# Reading a minibinder interface on a DUF5063 protein

The surface covered by this 65-residue minibinder is mostly helical and rich in acidic side chains, with histidines and a few greasy groups among them. It belongs to a DUF5063 domain-containing protein from the Telluria group, and the binder faced it with its second and third helices.

Target sequence: MTSIDDFAIAVRGFCDWAELAASATTAKSEMLLARRHLSTLYAMAANLPECECEWVDSTLTRNDWTVTFKRFGQLPVGYYGTICNPLEVPAAESALGDLADDLADIWRDLKKGLFLFDAGDRAAAASQWQESFTIHWGDHAANALAVVHFWIGQNRYTD

Starting binder: MAAPYTDDDREFLAAYRRFYSSGGPENVSPKDLAILERIFDKFERGESTPRELRFARHYIDDYLR

All structures and binding outcomes here were computed, not measured. Each mutant was built from, and compared with, the best design so far, called the reference. Residues belong to the binder unless labelled as the target's.

## 1. R51A and Y63L

Our calculations indicated that R51A with Y63L, both in helix 3, strongly favored complex formation. R51 had formed a salt bridge with target E50 and a hydrogen bond to target Q130; alanine kept only its packing on target E131. L63 barely reached target R62, where tyrosine had packed, while E52 gained packing on target I135.

Perhaps the trimmed helix seated better, though neither replacement can be credited alone. This mutant became the reference.

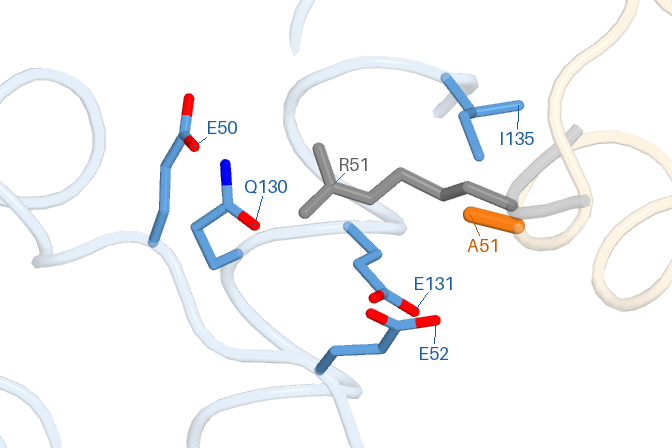
R51A near target E50, Q130 and E131, with the old side chain gray, the new one orange and target residues blue. Here and below, any dashes link polar atoms that lie close in one sampled model; the text goes by what most predictions agree on, which may be fewer bonds.

## 2. P30E and K31Q

As a result of P30E and K31Q in helix 2, predicted affinity fell. E30 hydrogen-bonded to the backbone of target L96, which proline had only brushed. Q31 traded lysine's packing on target D139 for hydrogen bonds to target D102, H140 and N143. However, the pose shifted, and packing was lost between F55 and target H136 and between E52 and target I135. The new polar contacts apparently did not compensate.

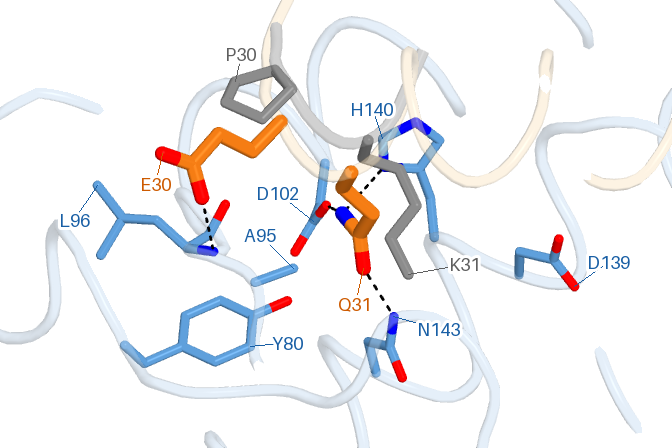
P30E and K31Q near target L96, D102, D139, H140 and N143.

## 3. F55L and R65K

The F55L and R65K mutant was predicted to bind far less strongly, and no reliable complex emerged. F55 in helix 3 had rested on target I135 and H136, while the terminal R65 had hydrogen-bonded to the backbone of target L60. Leucine is hydrophobic but lacks a broad, flat face, which may have mattered here.

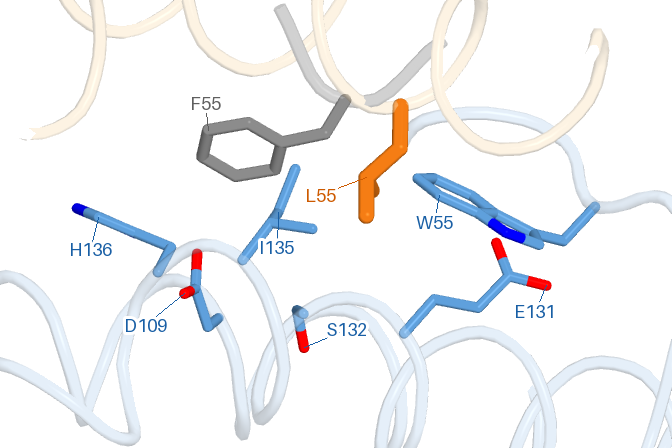
F55L near target I135 and H136.

## 4. R38A and F55L

R38A with F55L left the predicted hold on the target much looser, without a dependable pose. R38 in helix 2 had only grazed target C84. F55L was never tried alone, but two such losses with different partners suggested that the ring against target I135 and H136 was important.

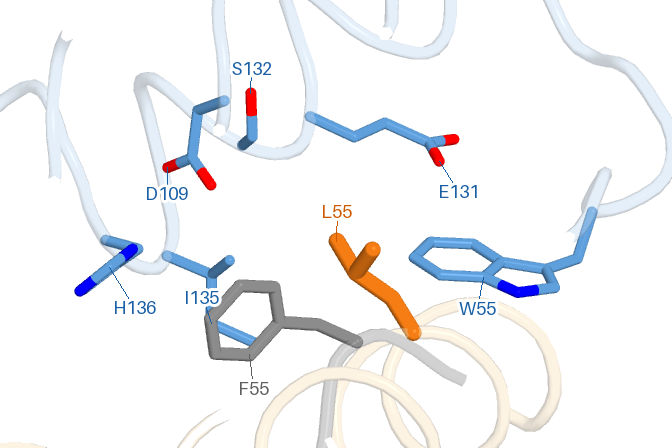
F55L beside target W55, I135 and H136.

## 5. Y59F

Our calculations indicated that Y59F in helix 3 disfavored complex formation. The ring still packed on target H136 without its hydroxyl, but D32 stopped packing on that histidine. A small rearrangement there may have been responsible.

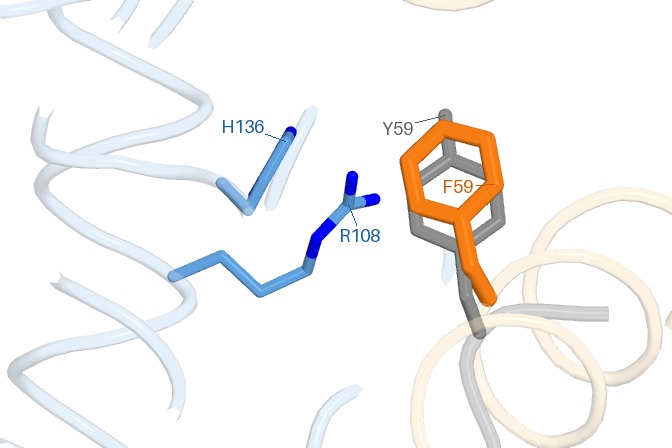
Y59F near target R108 and H136.

## 6. Y59H

As a result of Y59H, much of the predicted affinity was lost. Tyrosine had packed on target H136, whereas histidine hardly reached it or target R108. The smaller, more polar ring probably covered this spot less well than either tyrosine or phenylalanine.

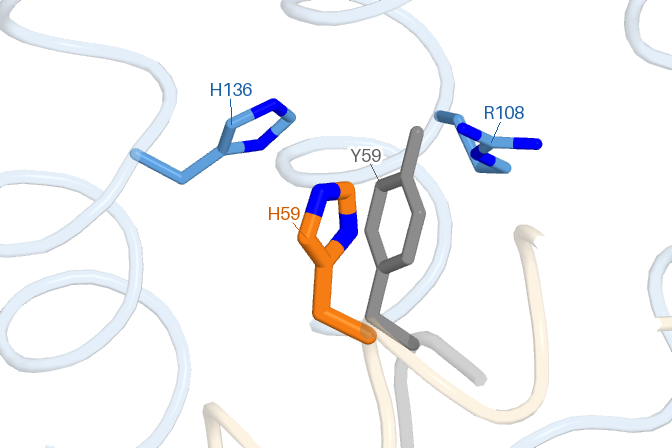
Y59H near target R108 and H136.

## 7. A34K and R65G

The A34K and R65G mutant was predicted to bind less strongly. In helix 2, K34 packed on target C84, which alanine had just grazed, and formed a salt bridge with target E93. Glycine at the terminus gave up the hydrogen bond to the backbone of target L60. That loss may have outweighed the salt bridge, since exposed ion pairs often contribute little.

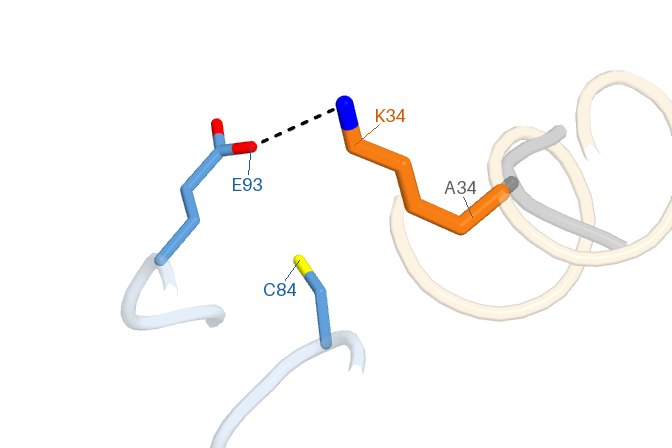
A34K near target C84 and E93.

## 8. E52K and Y59I

E52K with Y59I greatly loosened the modelled hold, and no convincing pose remained. These helix 3 positions had packed on target I135 and H136, respectively. One replacement reversed a charge and the other substituted a branched chain for a ring; either could have disrupted the fit.

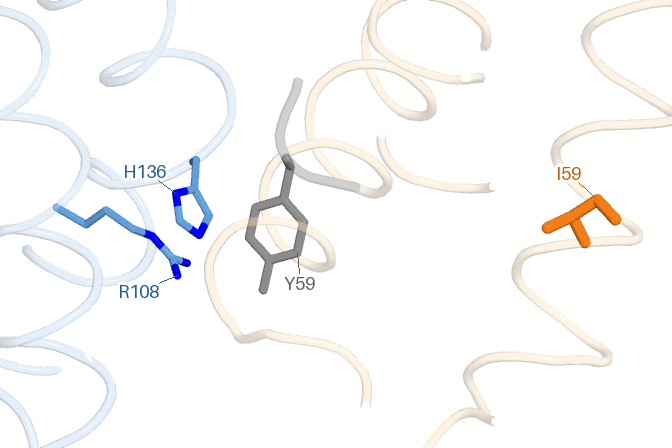
Y59I, overlaid on the reference pose, near target R108 and H136.

## 9. A51V

Our calculations indicated that A51V strongly disfavored complex formation, leaving no trustworthy pose. Alanine had packed on target E131. Size alone was an unlikely cause, since the longer arginine had fitted in the starting design. Valine branches right beside the backbone, so it may have crowded this contact or strained helix 3.

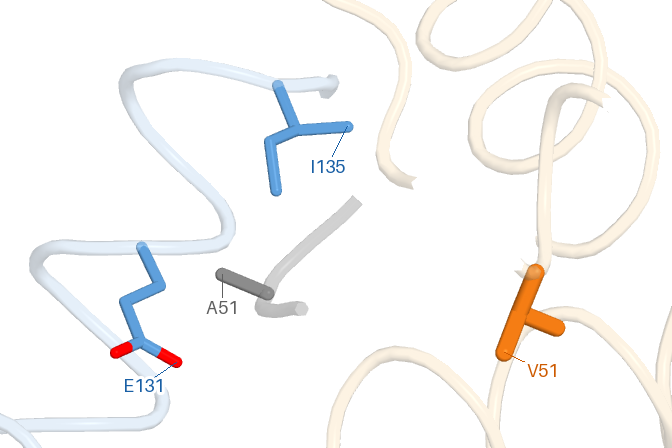
A51V, overlaid on the reference pose, near target E131 and I135.

## 10. E52G and L63E

As a result of E52G and L63E, predicted affinity dropped sharply, and the binder could not be placed with confidence. Glycine removed the side chain lying on target I135 and may have destabilized helix 3. Glutamate replaced a leucine at the fringe of target R62, but any attraction to that arginine did not rescue the mutant.

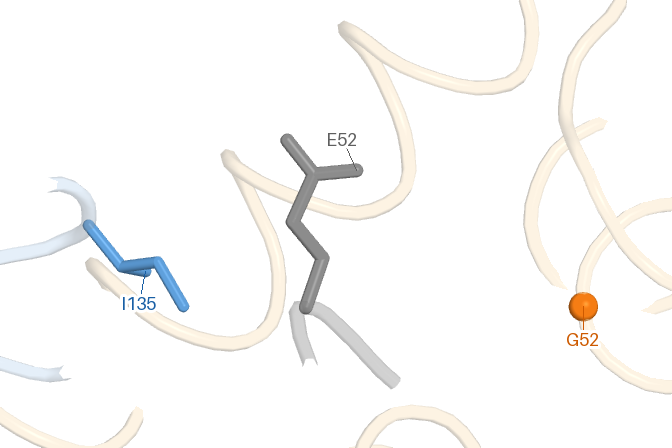
E52G, overlaid on the reference pose, near target I135.

## 11. S29R and L63A

The S29R and L63A mutant was expected to bind much less strongly, with no clear docking position. S29, in the loop before helix 2, had hydrogen-bonded to target D101. Arginine offered a complementary charge but may have been too long for that close contact. L63 scarcely met target R62, though shortening it could have affected the binder's own fold.

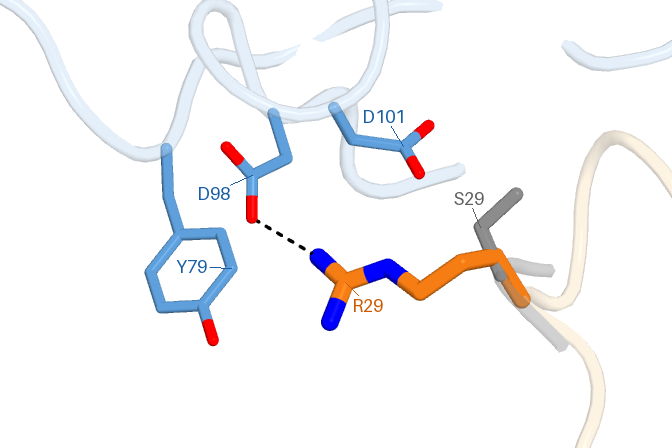
S29R near target Y79, D98 and D101.

## 12. K31L and Y59F

K31L with Y59F left the predicted hold tighter. Leucine packed on target D139 and H140, as lysine had, and F59 stayed on target H136. I35 gained packing on target D139, while D32 again lost its packing on target H136.

Y59F alone had been unfavorable on the same reference, so K31L was the likely source of the gain. Leucine may have supplied lysine's hydrocarbon contact without the cost of partly burying a charge. Both replacements entered the reference.

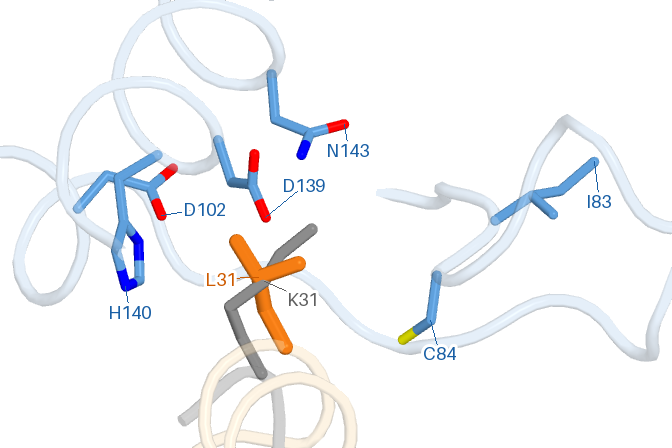
K31L near target C84, D139 and H140.

## 13. P30A

Our calculations indicated that P30A favored complex formation. Alanine, like proline, lay only lightly against target C84, A95 and L96, so the contacts did not explain the gain. A less constrained backbone at the start of helix 2 was one possibility. P30A was carried forward.

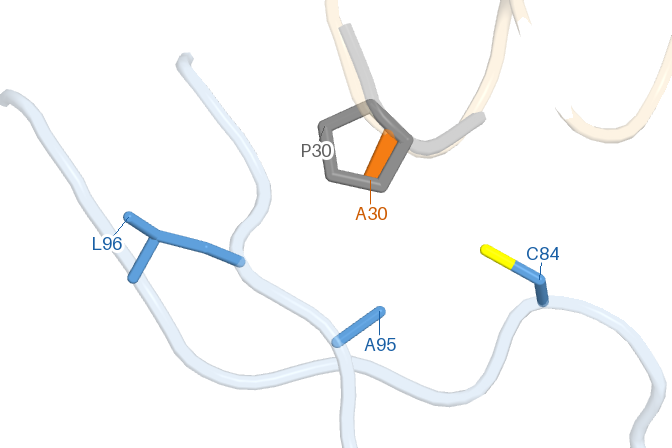
P30A near target C84, A95 and L96.

## 14. L31F and R38N

As a result of L31F and R38N, predicted affinity fell steeply. F31 extended leucine's packing to target N143, but N38 lost the salt bridge that R38 had by then formed with target D139. I35 also came away from target H136 and D139, and A51 from target E131. The bulky ring may have propped the interface open, although the missing salt bridge could have mattered as much.

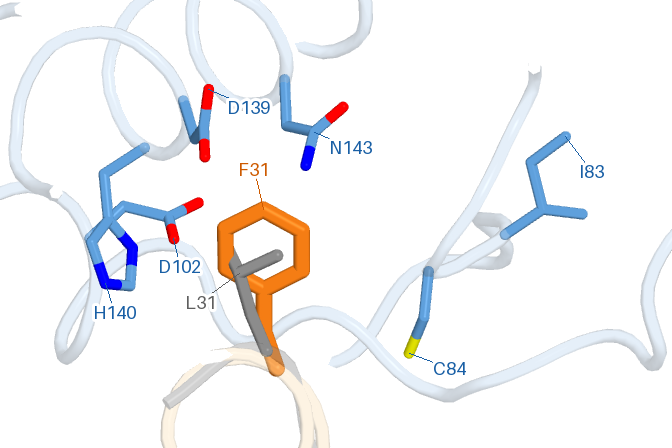
L31F near target D139, H140 and N143.

## 15. L31M and H58R

The L31M and H58R mutant was predicted to bind about as strongly as the reference. Flexible methionine kept the packing on target D139 and H140 and reached target N143. In helix 3, R58 retained histidine's packing on target W55 and D57 and added a hydrogen bond to the backbone of target W55. Meanwhile, A51 and R54 lost contact with target E131. Gains and losses may have cancelled, and the reference stood.

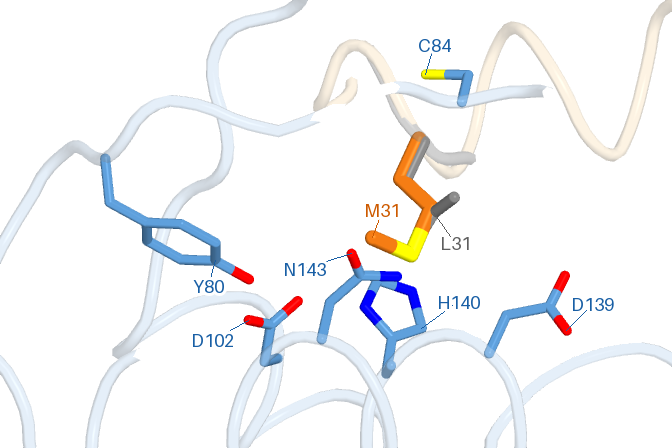
L31M near target D139, H140 and N143.

## 16. S29V and D32L

S29V with D32L left the modelled hold far looser, with no credible pose. Valine removed the hydroxyl that bonded to target D101. In helix 2, leucine removed a charge sitting close to target D101 and D105, but also the hydrogen bonds to target H136 and H140. These polar anchors were probably worth more than relief from repulsion.

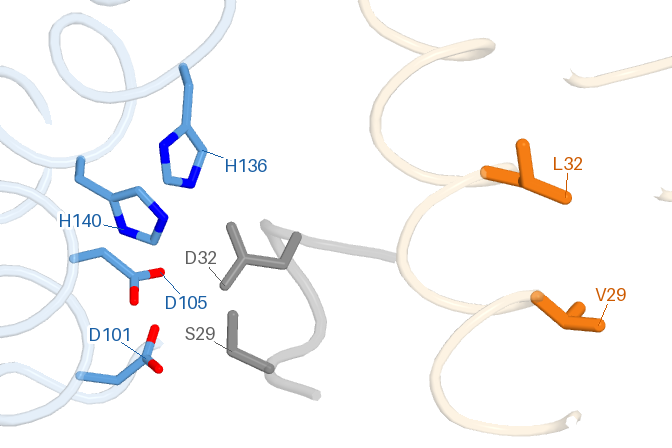
S29V and D32L, overlaid on the reference pose, near target D101, D105, H136 and H140.

## What this target wants

The best design was mutant 13, carrying P30A, K31L, R51A, Y59F and Y63L. It was predicted to bind far better than the start, with a confidently modelled interface.

Final binder: MAAPYTDDDREFLAAYRRFYSSGGPENVSALDLAILERIFDKFERGESTPAELRFARHFIDDLLR

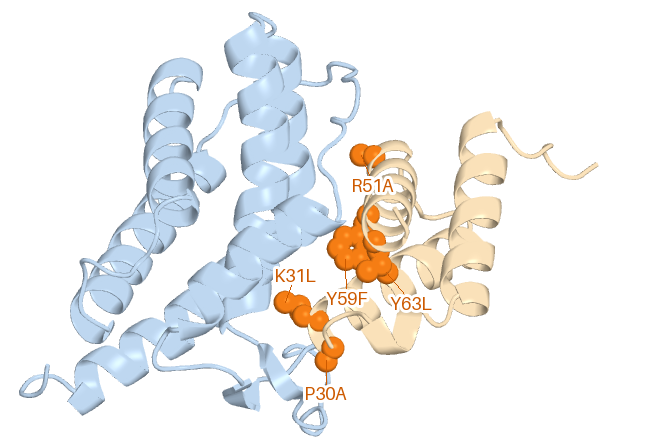
The final complex, with the target pale blue, the binder pale orange and side chains differing from the start as orange spheres.

The predictions favor close packing around target I135, H136, D139 and H140. That means an aromatic ring at binder position 55, tyrosine or phenylalanine at 59, and a medium-sized hydrophobic chain at 31, supported by I35 and E52. They also favor alanine at 30 and 51.

Polar contacts complete the modelled interface: S29 with target D101, D32 with target H136 and H140, R38 with target D139, R54 with target E131, and D62 with target K112. Support for these is less direct, as none was tested alone.

The predictions argue against valine at 51 and histidine at 59. From paired replacements, they also caution against leucine at 55, phenylalanine at 31, and making 29 and 32 hydrophobic. On this acidic surface, they favor preserving the central packing over adding hydrogen bonds or salt bridges at its expense.